Designing an antibody Fv against a WYL domain protein

The starting design was an antibody Fv, a heavy and a light variable domain, modelled against a WYL domain-containing protein from Betaproteobacteria. The structures and outcomes described here are unverified predictions from a model, with nothing measured.

Target: MQVIKEAIKNKQTLMICYKGLPRIIEAHVYGANSAGQEFVRGYQIGGASCTDEVGWKLLDVRKIQAVTIIPDQHFAKPRQGYVRNDPAITTVYAQV

Starting design: VH: EVKLHQSGAELVNPGASVKISCKAPGYTFTYYIIEWVKQRPGHGLEWIGEILPEDGISNYNEKFKDKATFTADTSSNTAYMQLSSLTSDDSAVYYCAKNDFLYWGQGTTVTVSS VL: DIELTQSPSSMYASLGERVTITCKASQDAFKDLNWFQQKPGKSPKTLIYHARKLKDGVPSRFSGSGSGQDYSLIISSLEFEDMGIYYCLQDIFIPYTFGGGTKLELK

The two are predicted to dock like this:
Amino acid sequence: MQVIKEAIKNKQTLMICYKGLPRIIEAHVYGANSAGQEFVRGYQIGGASCTDEVGWKLLDVRKIQAVTIIPDQHFAKPRQGYVRNDPAITTVYAQV
Amino acid sequence: EVKLHQSGAELVNPGASVKISCKAPGYTFTYYIIEWVKQRPGHGLEWIGEILPEDGISNYNEKFKDKATFTADTSSNTAYMQLSSLTSDDSAVYYCAKNDFLYWGQGTTVTVSS
Amino acid sequence: DIELTQSPSSMYASLGERVTITCKASQDAFKDLNWFQQKPGKSPKTLIYHARKLKDGVPSRFSGSGSGQDYSLIISSLEFEDMGIYYCLQDIFIPYTFGGGTKLELK
């Protein structure tokens, strides 16, 4: 998931497909839990209208499809509510 | 509607192995996780594990890690689960499912003779 | 492991009745909570995914709600064909786990 690491490093906005639904997210943390399951903690700013469209999401990396960095779209600072010691992600591979 | 086709029923001896197939029609097999689920009579459903055909990497429920082995053949759009060292506790209906459990196979009944 | 507790384990209901089945997770399932119907001798059929999304082809009388640890499946007006066993599943944290099931029978 080098694309996701790059987006986190550079604070770039992502377009993804997750569980069949398109999403526009600000990825803040990529890492694993104690079982080795990989997650992205991100803030969804847009996407499918029939689900929780805005707010913090925990995304299973194995279920993320079609990852694209949106050209020239960055977020300046971490979203309010960001927690650097995310209890769901105990091993951090990248974070803002 | 997408249909998953599983191999037929198996009657096997204790200690043997069995390999169940799950064929997914169409063009999306490689990119969707295949899930494997066990259901015993009078019991609920248990997740055995999953495989992503794209990378061939599997995640197993710890309970089944020494029992089940997953493989996938992207050229034939078929996922496989091998069950080893069969006992009567392995007598069950086994399902495959795809696309985050949206599509289910018809089930494969395995009966381990007593 | 996340434990899913379904309530009730079985119930009787009349045609046209509103039915609510609950699934309580032992920890936040992050709306990765799915609902299935299973009829005798058949494979499970997906009704609801991601807590609230109705699968294409499923009658609109089915709906899902909830977040965090508390989720519900709702049948707005019970039909004869809705008899069967209903299961919830969380698919966020490995191992994925199913609820114990809810048997729905005609009164």
């Amino acid at each position: 998931m080098q694309v996701i690491k790059e987006a986190i490093k550079n604070k770039q906005t992502l377009m993804i497909c997750y569980k069949g639904l398109p999403r526009i997210i600000e990825a803040h943390v990529y890492g694993a839990n104690s079982a080795g399951q990989e997650f992205v903690r991100g803030y969804q700013i847009g996407g499918a209208s029939c689900t929780d469209e805005v707010g913090w999401k925990l995304l299973d990396v194995r279920k993320i499809q079609a990852v694209t960095i949106i050209p020239d779209q960055h977020f300046a600072k971490p979203r309010q509510g960001y927690v650097r010691n995310d209890p769901a992600i105990t091993t951090v591979y990248a974070q803002v | 509607e997408v249909k998953l086709h599983q191999s037929g029923a198996e009657l096997v001896n204790p200690g043997a192995s069995v390999k169940i197939s799950c064929k997914a029609p169409g063009y999306t097999f490689t990119y969707y996780i295949i899930e494997w689920v066990k259901q015993r009579p009078g019991h609920g459903l248990e997740w055995i594990g999953e495989i992503l055909p794209e990378d061939g990497i599997s995640n197993y429920n710890e309970k089944f890690k020494d029992k089940a082995t997953f493989t996938a053949d992207t050229s034939s759009n078929t996922a496989y689960m091998q069950l080893s060292s069969l006992t009567s506790d392995d007598s069950a209906v086994y399902y495959c499912a795809k696309n985050d459990f949206l599509y289910w196979g018809q089930g494969t009944t395995v009966t381990v003779s007593s | 492991d996340i434990e899913l507790t379904q309530s009730p384990s079985s119930m009787y209901a009349s045609l046209g009745e509103r039915v609510t089945i609950t699934c309580k997770a032992s920890q936040d399932a992050f709306k990765d909570l799915n609902w299935f119907q299973q009829k005798p001798g058949k494979s499970p059929k997906t009704l609801i995914y991601h807590a609230r999304k109705l699968k294409d082809g499923v009658p609109s009388r089915f709906s899902g709600s909830g977040s965090g640890q508390d989720y519900s499946l709702i049948i707005s007006s019970l039909e004869f064909e809705d008899m069967g066993i209903y299961y919830c599943l969380q698919d966020i944290f490995i191992p994925y786990t199913f609820g114990g099931g809810t048997k729905l029978e005609l009164k």

Numbering runs sequentially along each chain. Binder residues are marked heavy or light, and all others belong to the target.

The light chain made most of the initial contacts. In CDR-L3, light I92 and F93 rested on the target's hydrophobic F39 and L58, while light D91 formed salt bridges with K19 and K63. Light D32 also paired with K19, and the heavy chain lay against K19, R62 and Q65.

1. Heavy L52Y with light R52I and Y96H was predicted to lower affinity sharply. The model could not place this variant with confidence. Heavy L52 had only grazed R62, but light R52 had formed a salt bridge with D52, which isoleucine cannot do, and light Y96 had hydrogen-bonded to K63. Disturbing those polar contacts may have been costly.

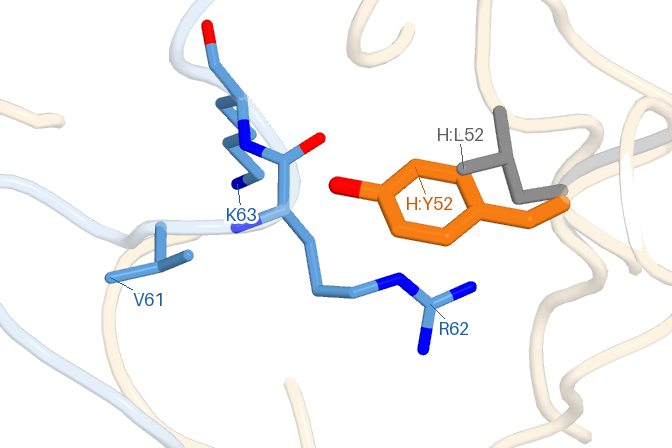
Heavy L52Y, overlaid on the earlier pose near target V61, R62 and K63, with the old side chain gray, the new one orange and target residues blue. Only one of the repeated predictions is pictured each time, with dashes for its possible hydrogen bonds; the text counts only contacts that most of the models share.

2. The light D32L, Y49F and I94V variant, built from the running best, was modelled as a much weaker binder. No reliable pose emerged. Light I94 had contacted Q37, and framework residue light Y49 had only brushed K19. The likeliest culprit was light D32L, which put a hydrocarbon where an acid had paired with K19.

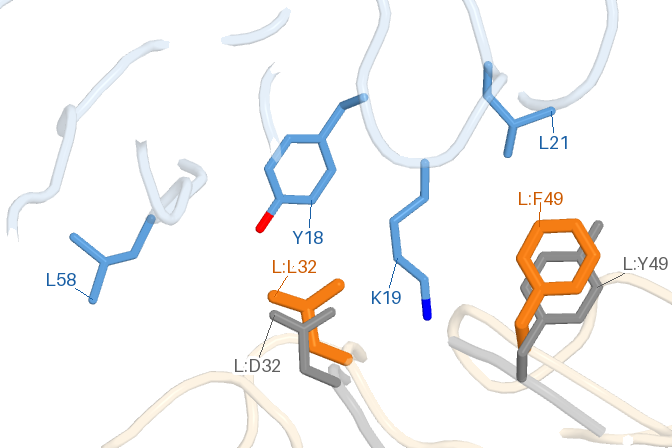
Light D32L and Y49F, with target Y18, K19, L21 and L58.

3. Computationally, the binder carrying heavy I57S with light R52V and F93V bound far less well than the running best. Its position was uncertain. Heavy I57 had bonded to R62 through its backbone, which serine could also do. However, the light valines removed the charge facing D52 and the ring covering F39, L58 and A88, both plausible losses.

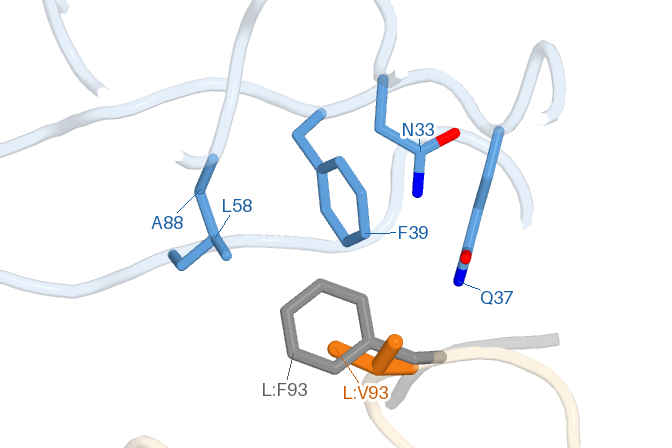
Light F93V, with target Q37, F39, L58 and A88.

4. With heavy Y31Q and light D91Y and I92Y, expected affinity fell steeply. The model settled on no convincing arrangement. Heavy Y31 had made a backbone hydrogen bond to Q65. Light D91Y removed an acid between K19 and K63, and the bulkier light Y92 may have fitted poorly against F39 and L58.

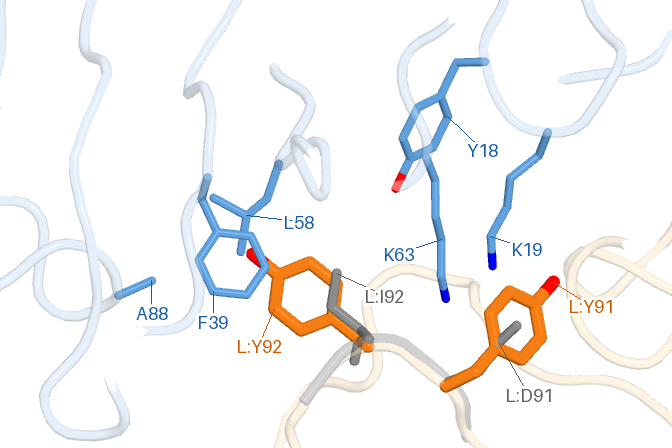
Light I92Y and D91Y, overlaid on the earlier pose beside target K19, F39, L58 and K63.

5. Heavy Y32D with light F30Y and I94R was predicted to enhance affinity, and became the running best. Light R94 kept isoleucine's contacts with Q37 and added a salt bridge to D60. Light Y30 still leaned on L58 and now hydrogen-bonded to R41. Heavy D32 gave up tyrosine's packing on Q65, suggesting that the light mutations helped most, though heavy CDR-H2 also gained contacts with R62.

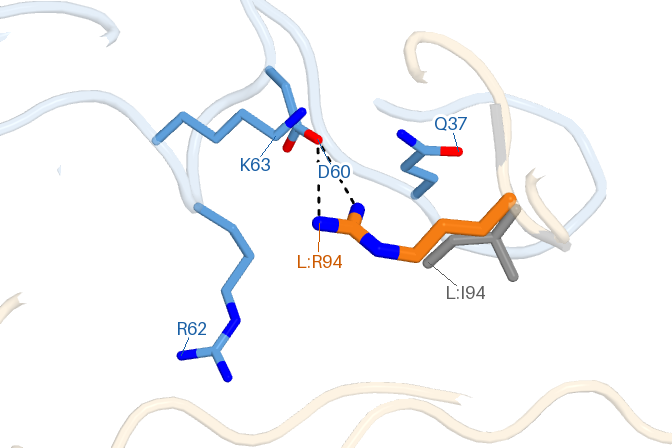
Light I94R, with target Q37, D60, R62 and K63.

6. Heavy L52R with light Y30D and K53Y gave a stronger predicted binder, and all three were carried forward. Light D30 stayed against L58, bonded to its backbone and formed salt bridges with R41 and K57, a natural fit for an acid. Heavy R52 added a hydrogen bond to the R62 backbone. Light Y53 packed on C50 and T51, where lysine had made little contact. Any of these could have contributed.

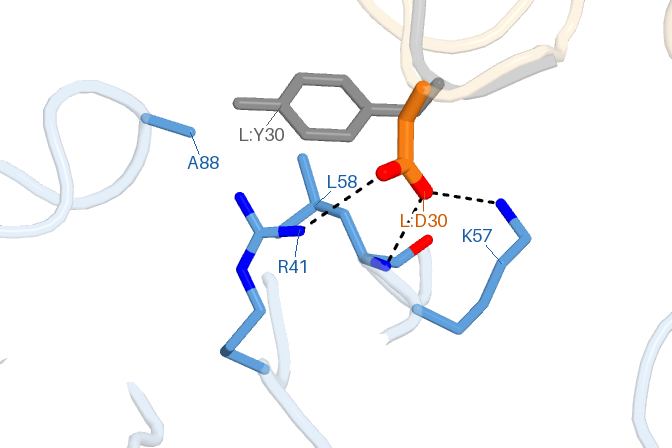
Light Y30D, with target R41, K57 and L58.

7. In the model, heavy E54S with light D30Y and R94L compared very unfavorably with the running best. Neither residue at heavy 54 held a lasting contact. Light Y30 lay against R41 and L58 without aspartate's salt bridges, and light L94 kept Q37 but lost D60. Packing apparently could not replace those charge pairs.

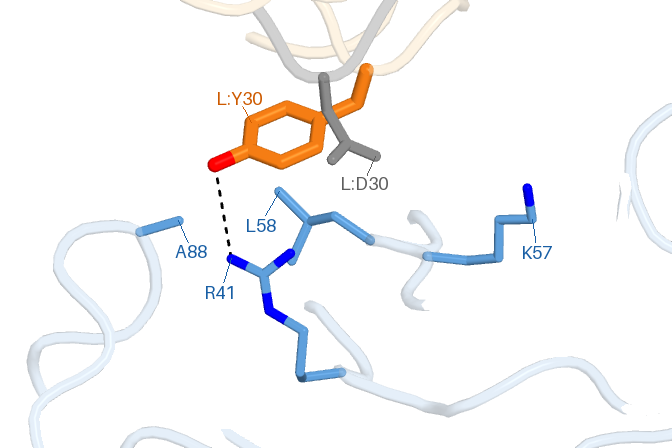
Light D30Y, with target R41, K57 and L58.

8. After light I92L, F93S and R94S, affinity was expected to drop substantially. The variant had no dependable pose. Leucine preserved the hydrophobic character of light 92, but the serines removed the ring on F39 and L58 and the charge facing D60, probably leaving CDR-L3 too little to grip with.

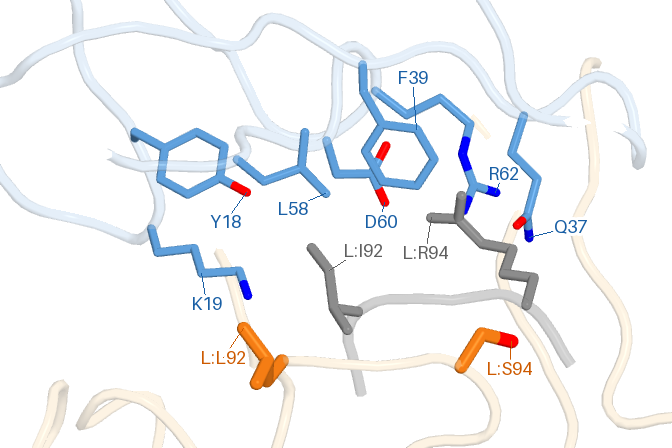
Light I92L and R94S, with target Q37, F39, L58 and D60.

9. Light D91F, F93D and R94M were together predicted to be strongly affinity-lowering. The placement was again unreliable. Light D91 had by now been only loosely touching K19 and K63. The clearer liabilities were an acid at light 93, facing a hydrophobic patch, and a neutral methionine in place of D60's partner.

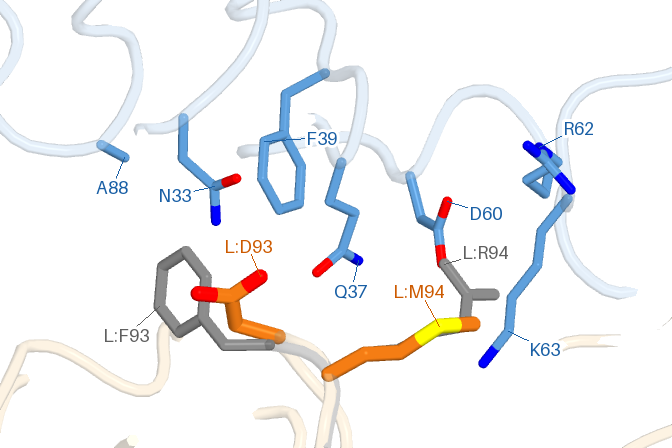
Light R94M and F93D, overlaid on the earlier pose near target Q37, F39, D60 and A88.

10. The variant with heavy I57S and D100N and light I92L was modelled as about equal to the running best, and was not kept. Light L92 reproduced isoleucine's contacts with Q37, F39 and L58. Heavy S57 gained hydrogen bonds to R62, while heavy N100 swapped a salt bridge with K63 for a hydrogen bond. Elsewhere, heavy-chain acids gained salt bridges and light D30 lost R41, so the changes may have cancelled.

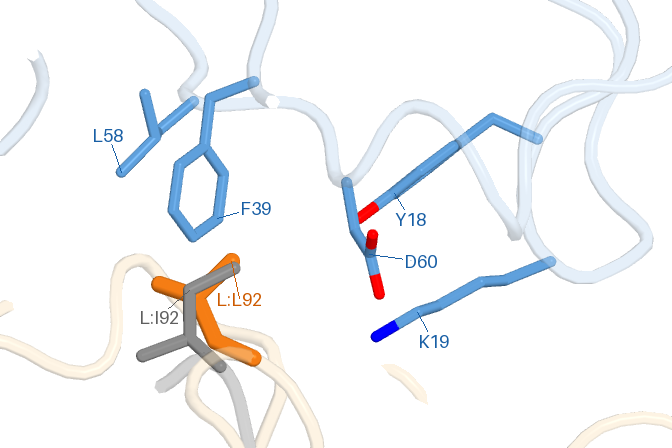
Light I92L, with target K19, F39 and L58.

11. Computationally, light R52K, I92L and R94L bound less well than the running best. Light K52 paired with D52, where arginine had most recently reached E53. Light L92 held F39 but slipped off L58, and light L94 lost D60. Since light I92L had appeared tolerable in round 10, the missing D60 bridge was a likelier cause, though light D30 also lost R41 and L58.

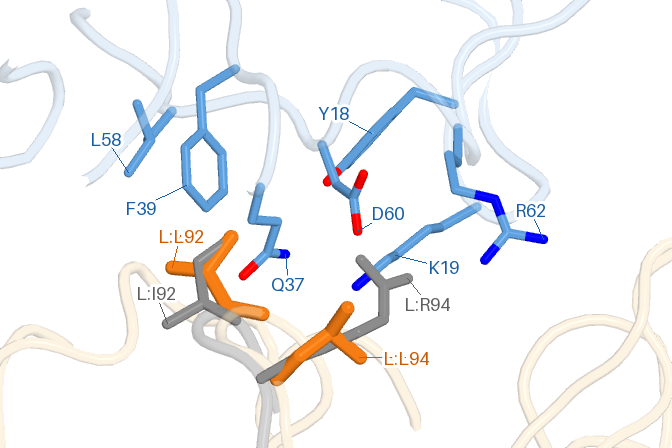
Light I92L and R94L, with target Q37, F39, L58 and D60.

12. With heavy I33L and D100G and light A29V, expected affinity rose, making this the running best. Heavy L33 packed on K63, which isoleucine had only skimmed. Heavy G100 gave up a salt bridge with K63, and light 29 had no stable contact before or after. Nearby, heavy T30 bonded to Q65 and heavy Y31 settled on C17 and A66. Better seating of CDR-H1 may have outweighed the losses, which included the light chain's bridges to K57.

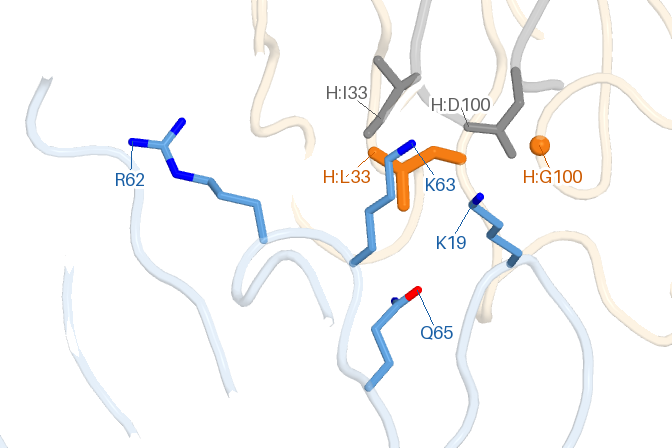
Heavy I33L and D100G, with target K19, R62, K63 and Q65.

13. Heavy S58H and N59K with light R94H were predicted to reduce affinity greatly. Heavy 58 remained marginal, while heavy K59 lost asparagine's hydrogen bond to R62 and brought a like charge toward it. Light H94 kept Q37 but not D60. Heavy Y31 also left C17 and A66, so the damage seemed to spread beyond the mutated loops.

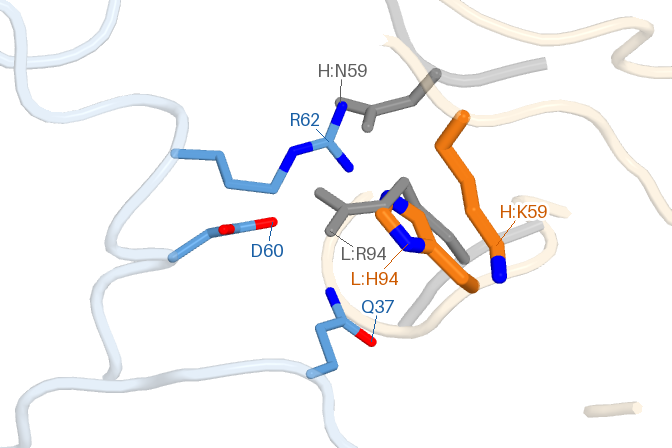
Light R94H and heavy N59K, with target Q37, D60 and R62.

14. Heavy T30N with light D30V and R94L made a far weaker binder in the model. Heavy N30 lost the backbone bond to Q65. Light V30 still touched L58 but could not pair with R41. Light L94 removed a positive charge close to R62, yet any relief was apparently outweighed by the lost contacts, including D60.

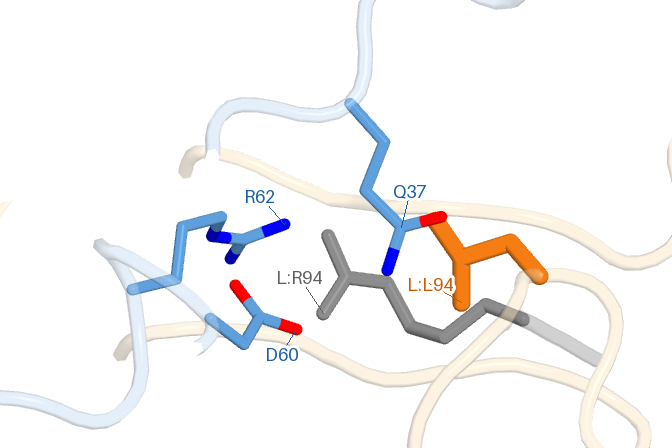
Light R94L, with target Q37, D60 and R62.

15. The binder carrying heavy Y31F with light D32N and I92L was computed to bind far worse than the running best. Light L92 kept its predecessor's contacts, but light N32 lost the K19 salt bridge. Heavy F31 merely grazed Q65, whereas tyrosine had packed on C17, Q65 and A66 and bonded backbone to backbone with G20. The contacts do not explain why losing a hydroxyl would change so much.

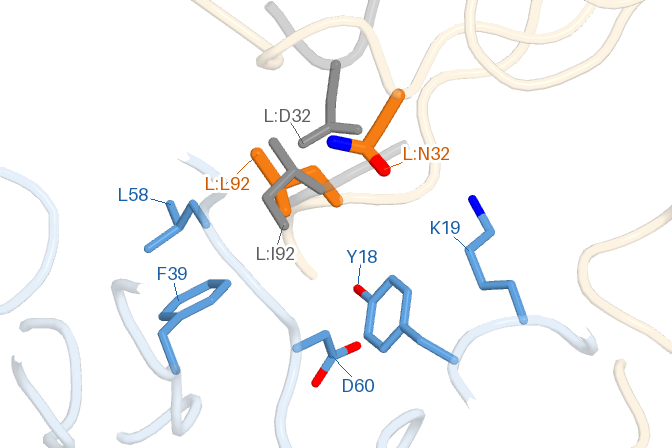
Light I92L and D32N, with target K19, F39 and L58.

The best design overall came from round 12. It carried heavy Y32D, I33L, L52R and D100G with light A29V, F30D, K53Y and I94R. It was predicted to bind far better than the starting design, with a confidently modelled interface.

Final design: VH: EVKLHQSGAELVNPGASVKISCKAPGYTFTYDLIEWVKQRPGHGLEWIGEIRPEDGISNYNEKFKDKATFTADTSSNTAYMQLSSLTSDDSAVYYCAKNGFLYWGQGTTVTVSS VL: DIELTQSPSSMYASLGERVTITCKASQDVDKDLNWFQQKPGKSPKTLIYHARYLKDGVPSRFSGSGSGQDYSLIISSLEFEDMGIYYCLQDIFRPYTFGGGTKLELK

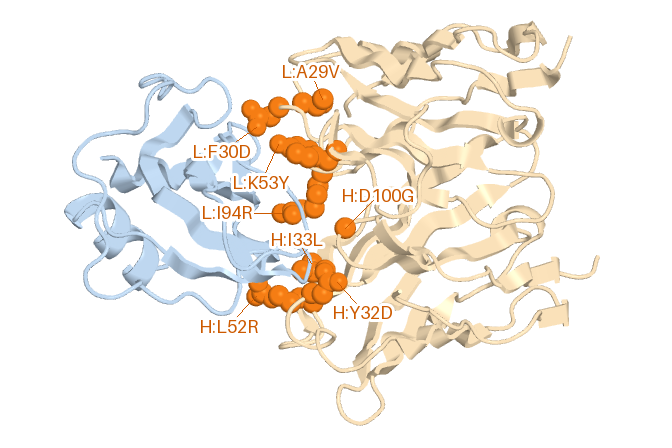
The final complex, with the target pale blue, the binder pale orange and side chains that differ from the start shown as orange spheres.

Because mutations always came in threes, the lessons for single positions are inferences. The predictions favor a hydrophobic core on F39 and L58, made of isoleucine or perhaps leucine at light 92 and phenylalanine at light 93. Around it they favor matched charges: arginine at light 94 for D60, aspartate at light 30 for R41, and aspartates at light 32 and 91 for K19. On the heavy side, they favor T30 and Y31 seated near Q65, leucine at heavy 33 against K63, and hydrogen-bonding partners for R62, such as heavy R52 and N59.

The predictions argue against shrinking or charging light 93, removing the acids facing K19 and R41, or giving up the arginine at light 94. Every variant that replaced that arginine was predicted to bind worse.